# Shaping a minibinder against a Nocardia oxidoreductase

The target is a deazaflavin-dependent oxidoreductase of the nitroreductase family, from Nocardia, and the sequence used may represent a single domain.

Target sequence: MSGPGAKFLAPVVPFWVVLETTGRHSGQPRRKPLARGITEGTQMLLVSVHGRRADWVRNIEADPRVRLRTGLRWRSGIASVEPLTPQQLERFNDYVRSAASRFAMDGTEQVLVRIDTNSSAR

The binder is a helical miniprotein of 91 residues.

Starting design: DDEFEGMTADEFARRMERAYRRSSRRKVRENRRRVERIESLEEVRRVYRRARRALRRRFPPPVREFIEFDPESVDEAYLRRMLRMLLRFLN

Predicted structure:
């Protein structure tokens, strides 16, 4: 007896997520699709291959409160920016690793963005 | 029923790599010279915005994130390098 809902949840994980930051000049929400990173418990790890040249990273540095959409669910979180190490990068999928390699430039510090998705509790 | 995207992050990576490798060394050199001949920063920005618009039609959003940014937020040398990268993905 195979239930009709047995195929209801093929776990479709889109290869991207949507990050919402607060625009540092406008104060308005800014949404940007980003390559899916690594989930570690309540944390999502993302890479900025442009480092702090990326607007979404600059927005985080001005206001670390973010919202993150994975699949159909939005969650609030607190983001932090740290240097991207080669060991961390090796854990990412081929897409992220290839992008980081291709956009490596002298003098550009690529960064890891760590988003702690938590309750909105203070 | 996976017709929507049907594509994993690794499959996207392989497609991106194929597009990147499709450019011959000759074409890469020609694009570098084209970008180097652009005389003003405002013209570099204009050409960059045009290339970005073309790429938005060809690639899904996460690829765009890695190859587009605000051309007014970076120095000219970085912008010229990124324009050469955009042109490679268009070829």
């Amino acid at each position: 007896m195979s239930g009709p809902g047995a195929k209801f949840l093929a776990p479709v994980v889109p290869f991207w997520v949507v990050l919402e930051t607060t625009g540092r000049h406008s104060g308005q929400p800014r949404r940007k699709p980003l390559a899916r990173g690594i989930t570690e418990g309540t944390q999502m790890l993302l890479v900025s291959v442009h480092g702090r040249r990326a607007d979404w990273v600059r927005n985080i540095e001005a206001d670390p409160r973010v919202r993150l959409r994975t699949g159909l669910r939005w969650r609030s979180g607190i983001a932090s920016v740290e240097p991207l190490t080669p060991q961390q990068l090796e854990r990412f999928n081929d897409y992220v690793r290839s992008a980081a390699s291709r956009f490596a430039m002298d003098g550009t510090e690529q960064v890891l963005v760590r988003i702690d998705t938590n309750s909105s509790a203070r | 029923d996976d017709e929507f995207e049907g594509m994993t992050a690794d499959e996207f990576a392989r497609r991106m790599e194929r597009a990147y490798r499709r450019s011959s060394r000759r074409k890469v050199r020609e694009n570098r010279r084209r970008v180097e001949r652009i005389e003003s920063l405002e013209e570099v920005r204009r050409v960059y915005r045009r290339a970005r618009r073309a790429l938005r039609r060809r690639f899904p959003p996460p690829v765009r994130e890695f190859i587009e940014f605000d051309p007014e937020s970076v120095d000219e040398a970085y912008l010229r390098r990124m324009l050469r990268m955009l042109l490679r993905f268009l070829n």

The site spans helices, strands and loops. On the target it includes the aromatic residues F15, W16, H50, Y95 and F103, the nonpolar M105, the basic K32, R53, R58 and R102, and the acidic D55 and D94. All structures and binding outcomes here are computed, and none is measured.

Each candidate edits the binder and is compared with the baseline, the best design up to that point.

## 1. I67->D and E68->A

With I67->D and E68->A, both in the fourth helix, the modelled interface improves. I67 packs against target F103, whereas D67 only grazes target K32. E68 has no steady partner, but A68 makes a backbone-to-backbone hydrogen bond with target D55. The pose shifts: binder E65 takes up packing on target F103 and a backbone hydrogen bond to H50, while contacts with target P33, L34 and V49 lapse.

Removing an acid may ease the approach to D55, though neither edit can be credited alone. Both enter the baseline.

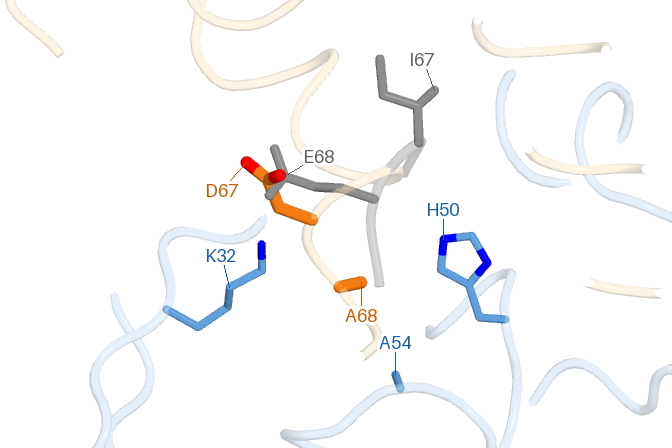
I67->D and E68->A near target K32, H50 and A54, with the old binder laid onto the new pose; old side chains are gray, new ones orange and target residues blue. Throughout, dashed lines are the polar contacts of just the one model drawn; the text counts only contacts that most of the models share.

## 2. F69->R

F69->R is predicted to diminish binding sharply. The loop residue F69 packs against target H50, and with arginine there the model finds no reliable pose. A likely reading is that H50 suits a flat, neutral ring better than a flexible cation, especially with target arginines nearby. F69 stays.

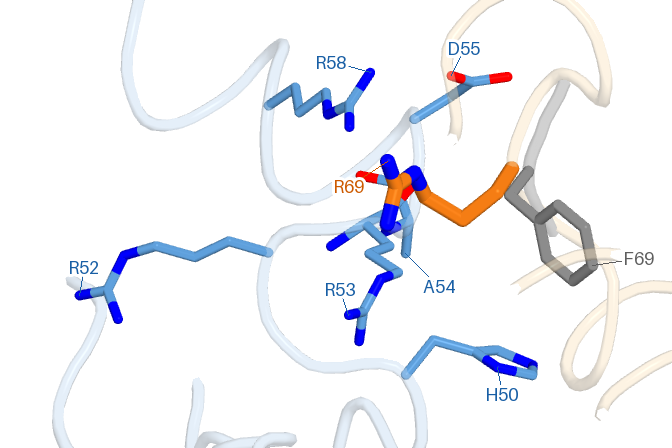
F69->R overlaid on the baseline pose, near target H50, R53 and D55.

## 3. S73->W

The S73->W candidate is a much poorer predicted binder and is discarded. In the same loop, S73 hydrogen bonds to target R58 through both side chain and backbone. Tryptophan, which yields no dependable pose, removes the hydroxyl and probably crowds this close polar contact.

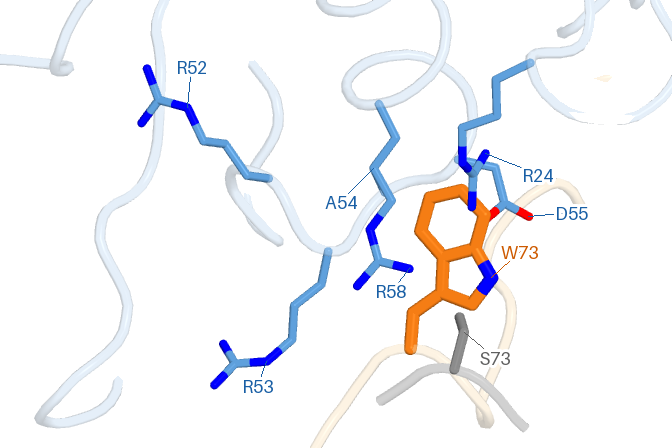
S73->W overlaid on the baseline pose, near target R53, D55 and R58.

## 4. S73->V

S73->V also brings a large predicted loss, leaving the binder's placement uncertain. Valine is far smaller than tryptophan, so great bulk cannot be the whole explanation. Both replacements lack the hydroxyl that bonds to target R58, and both may strain the loop. Serine is retained.

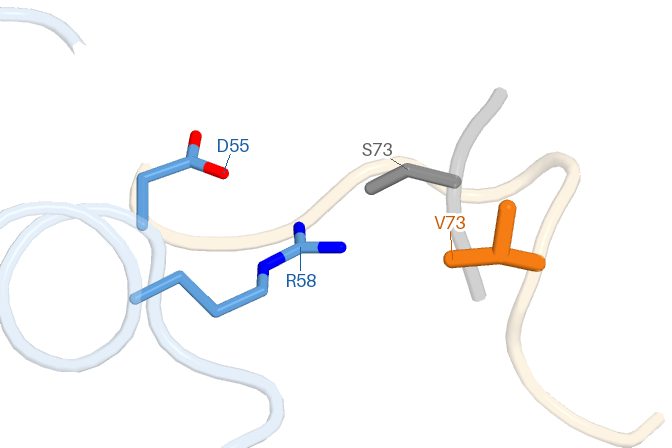
S73->V beside target D55 and R58.

## 5. A68->S and Y78->F

When A68->S is paired with Y78->F, the modelled interface deteriorates severely. In the baseline, A68 bonds to the backbone of target D55, while Y78, in the fifth helix, hydrogen bonds to target H50 and packs on H50, R53 and M105. The candidate has no trustworthy pose. Losing the tyrosine hydroxyl is a plausible cause, but the new serine could also be responsible. Neither edit is kept.

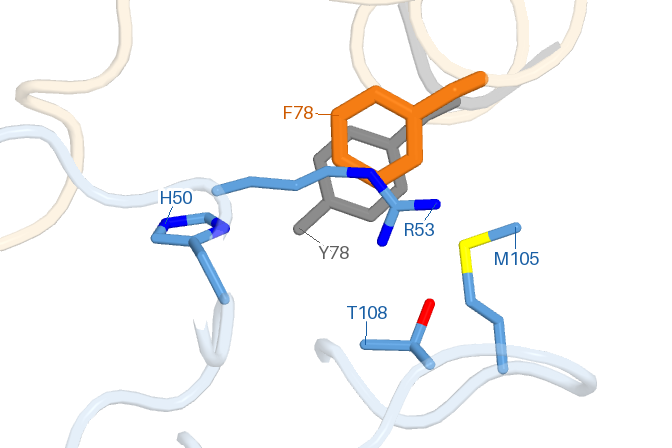
Y78->F overlaid on the baseline pose, among target H50, R53, M105 and T108.

## 6. F12->M

F12->M, in the first helix, gives a predicted gain. F12 packs against target F15, W16 and Y95, and M12 keeps F15 and Y95. The contacts alone do not explain the improvement, although a flexible nonpolar chain may fit between these rings more easily than another rigid ring. M12 joins the baseline.

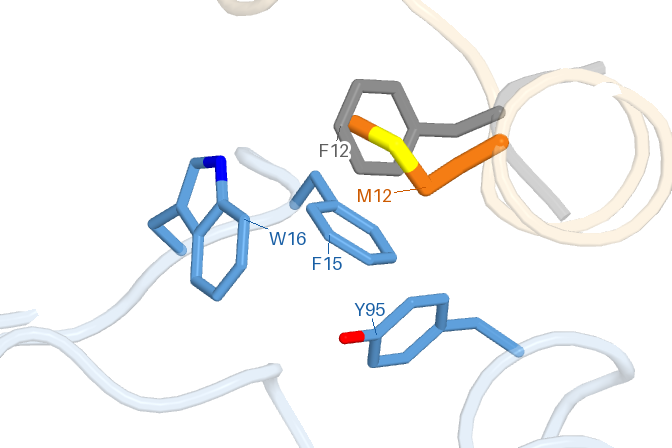
F12->M beside target F15, W16 and Y95.

## 7. D75->E

With D75->E, the design is far less likely to bind, by the model. The loop residue D75 forms a salt bridge with target R53, and no convincing pose survives the edit. Glutamate keeps the charge but adds a methylene, suggesting that the bridge or the loop depends on aspartate's shorter reach. D75 remains.

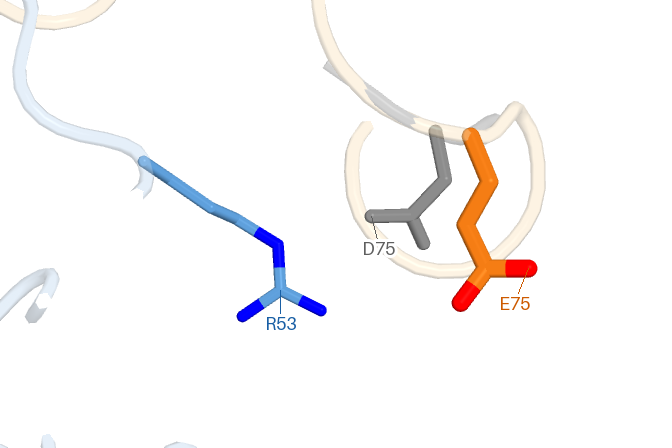
D75->E overlaid on the baseline pose, next to target R53.

## 8. G6->D

G6->D leaves predicted binding essentially unchanged. Neither residue at this loop position makes steady contact with the target, which fits the neutral result. Elsewhere, binder F89 stops packing on target R102 at no evident cost. The baseline stands.

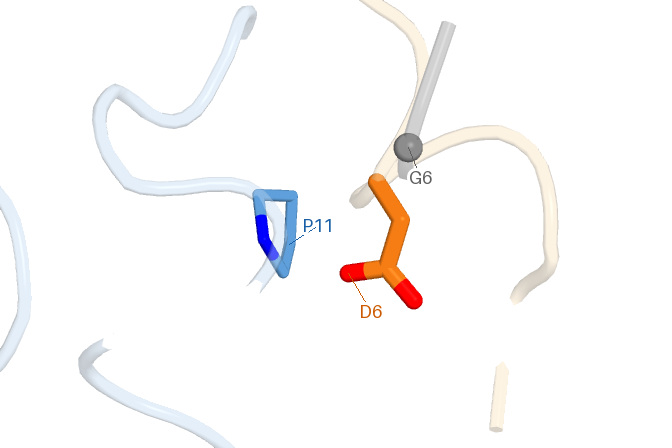
G6->D with target P11.

## 9. Y20->K and Y78->R

Together, Y20->K and Y78->R produce a steep predicted loss. Y20, in the first helix, packs against target R102, and Y78 engages target H50 and R53. Each edit puts a cation where a ring lies against an arginine, so repulsion at either place could explain why no secure pose emerges. Both are dropped.

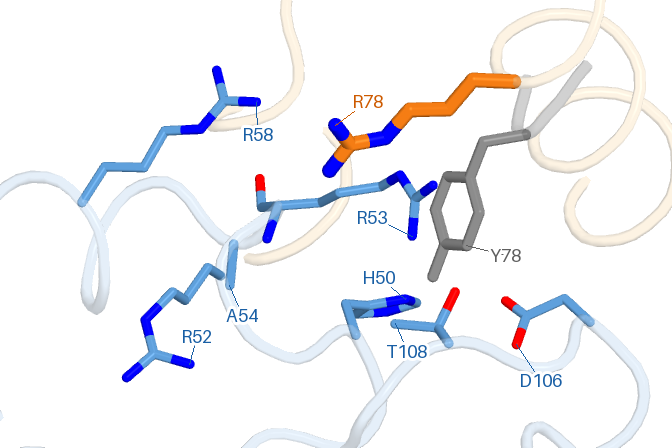
Y78->R overlaid on the baseline pose, near target H50, R53 and T108.

## 10. D75->K and R81->I

The candidate bearing D75->K and R81->I is a far poorer predicted binder. Lysine reverses the charge that pairs with target R53. In the fifth helix, isoleucine replaces the long R81 side chain, which packs on target M105, with a short branched one. No reliable pose shows which change matters more, and neither is adopted.

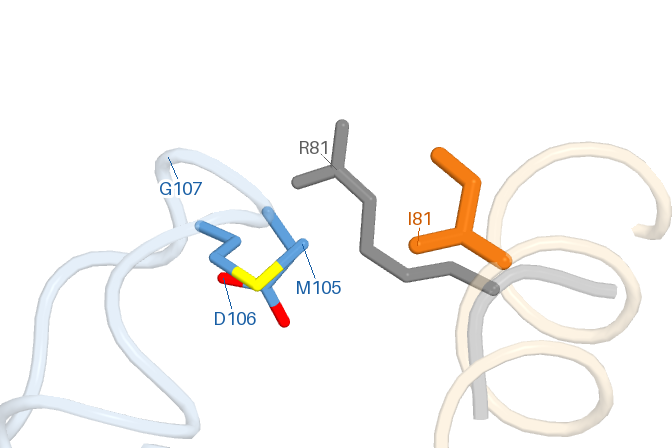
R81->I overlaid on the baseline pose, near target M105, D106 and G107.

## 11. M12->F and V74->D

M12->F with V74->D is predicted to diminish binding greatly, and both are set aside. M12 packs on target F15 and Y95, and the loop residue V74 on target R53, but the candidate's pose is unresolved. Since F12 supports a pose in candidate 1, which differs only at position 74, V74->D is the likely cause. An acid near an arginine looks attractive, yet this position seems to need nonpolar packing.

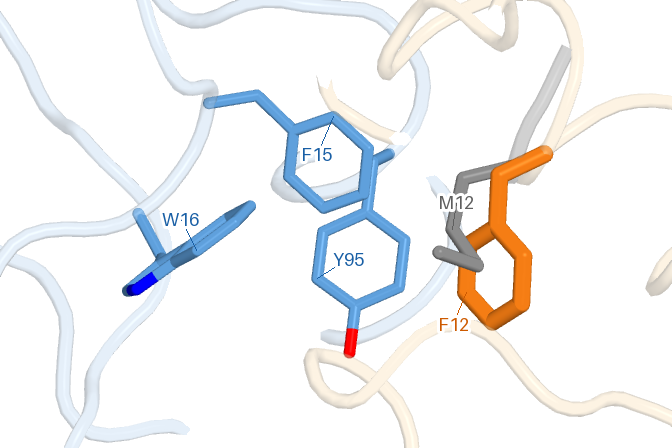
M12->F beside target F15, W16 and Y95.

## 12. Y20->F

Y20->F makes little difference to predicted binding. Phenylalanine packs on target R102 as tyrosine does, so the hydroxyl appears dispensable. Binder M16 gains packing on target S98 and A99, and binder E17 a hydrogen bond to S98, while binder F89 leaves R102. The baseline keeps Y20.

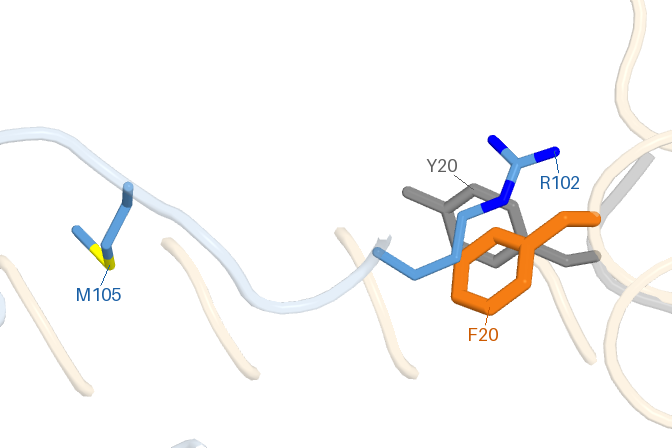
Y20->F beside target R102 and M105.

## 13. Y20->V and Y78->W

Under Y20->V and Y78->W, the modelled interface deteriorates drastically, with no credible pose. Valine removes the ring lying against target R102. Tryptophan enlarges the ring beside target H50 and R53 and lacks the hydroxyl for H50. Either could be responsible, and both tyrosines are retained.

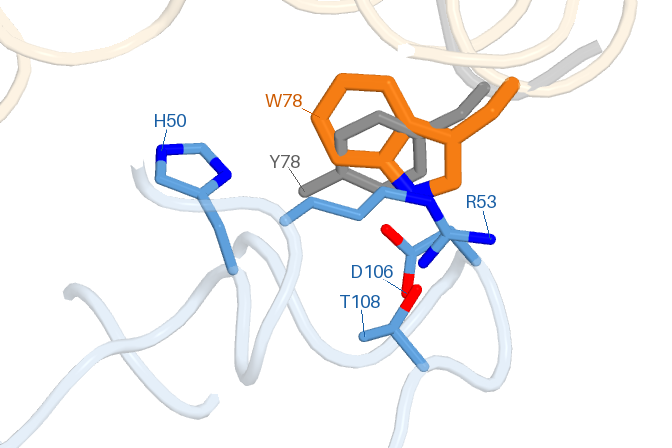
Y78->W overlaid on the baseline pose, near target H50, R53, D106 and T108.

## 14. A9->K and D75->N

A9->K and D75->N make the design much less likely to bind, by the model. A9, in the first helix, packs on target F15 and N93, where lysine may not fit. Asparagine keeps aspartate's size but lacks the charge for a salt bridge to target R53. The pose is uncertain and the effects cannot be separated, so the baseline holds.

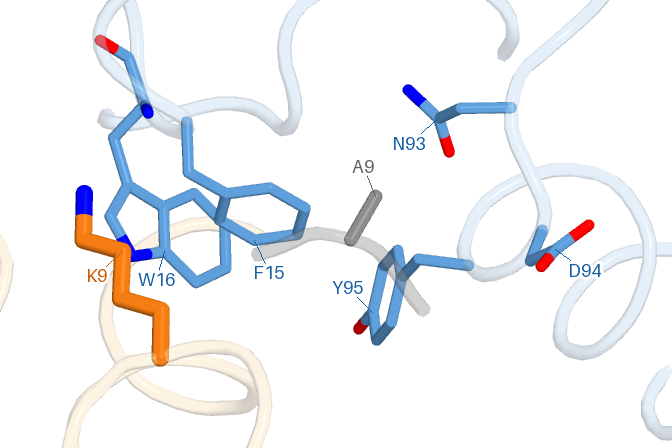
A9->K overlaid on the baseline pose, near target F15, N93 and D94.

## 15. R81->L

R81->L alone causes a large predicted loss and is not kept. R81 packs against target M105, and leucine might seem a natural partner for methionine, yet no dependable pose results. That contact does not explain the size of the effect. Arginine's length or charge may matter, which would also fit the isoleucine in candidate 10.

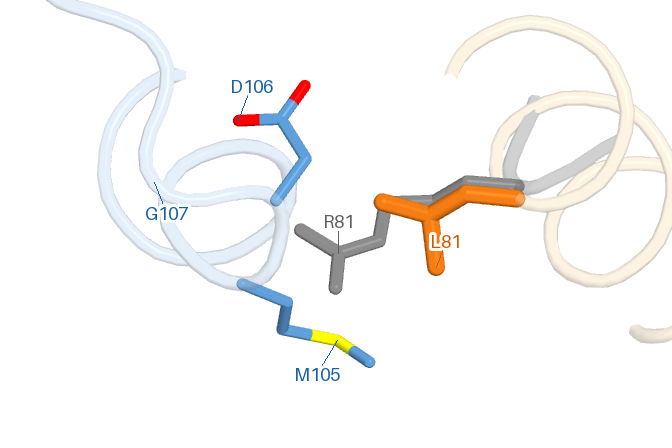
R81->L overlaid on the baseline pose, near target M105, D106 and G107.

## 16. D10->G

D10->G is predicted to boost binding. In the first helix, D10 presses against target D94, placing two negative charges together, whereas G10 makes only glancing contact. Relief of that repulsion probably outweighs glycine's usual cost in a helix. Binder F4 gains packing on target W16, and binder M16 on target S98 and A99, while binder F89 loses target R102. G10 enters the baseline.

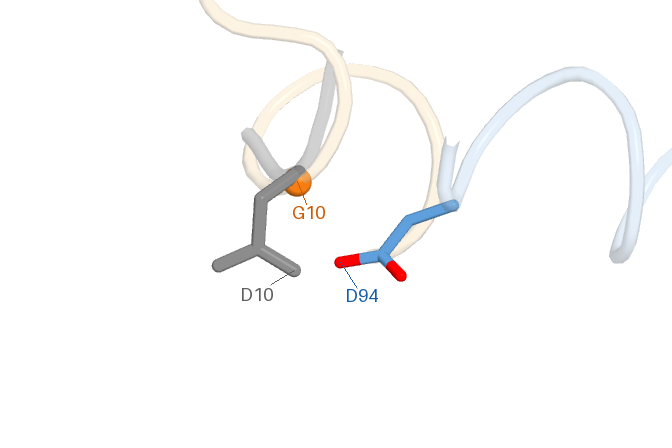
D10->G beside target D94.

## 17. G6->D

On this baseline, G6->D leaves the modelled interface about as good as before. Position 6 again has no steady partner. Binder P61 and P62 replace binder F4 against target W16, and binder A13 gains packing on target Y95 as P61 loses its backbone hydrogen bond there. These exchanges appear to balance, and G6 stays.

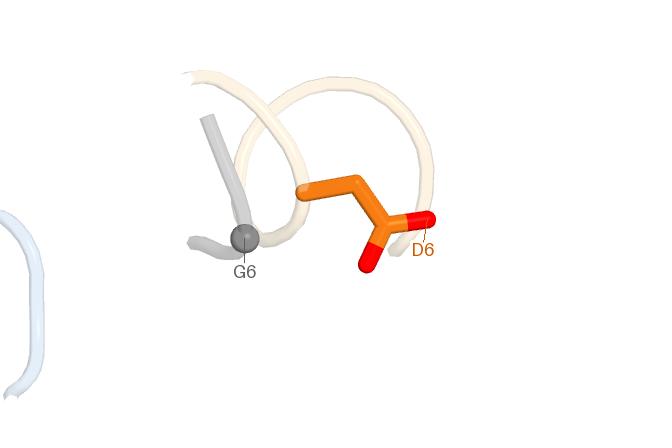
G6->D, with no target residue close enough to be drawn.

## The resulting design

Candidate 16 is the best overall, carrying D10->G, F12->M, I67->D and E68->A. It is a far better predicted binder than the starting design, and its interface is modelled with confidence.

Final design: DDEFEGMTAGEMARRMERAYRRSSRRKVRENRRRVERIESLEEVRRVYRRARRALRRRFPPPVREFDAFDPESVDEAYLRRMLRMLLRFLN

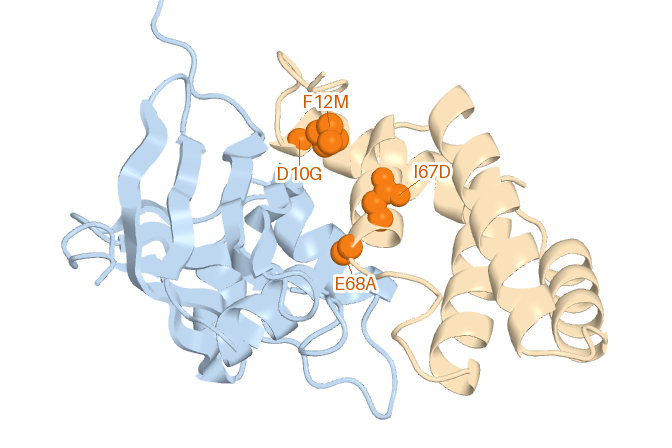
The final complex, with the target pale blue, the binder pale orange and side chains that differ from the start as orange spheres.

## What this target wants

The predictions favor close chemical matching along the binder's loop from 69 to 75: an aromatic F69 on target H50, a small hydroxyl-bearing S73 by target D55 and R58, and both a nonpolar V74 and a short acidic D75 at target R53. Just before the loop, D67 and A68 are favored as a pair, making backbone hydrogen bonds with target K32 and D55.

In the binder's fifth helix, the model favors keeping R81 against target M105. Y78 also seems worth keeping at target H50, although it is only ever edited alongside another residue. Binder M82 and M85, left untested, cover target F103 and M105.

In the binder's first helix, the predictions favor a flexible nonpolar M12 among target F15, W16 and Y95, and accept tyrosine or phenylalanine at 20 against target R102. They disfavor an acid at 10 facing target D94, a cation at 69, nonpolar residues at 73, an acid at 74, and even a slightly longer acid at 75.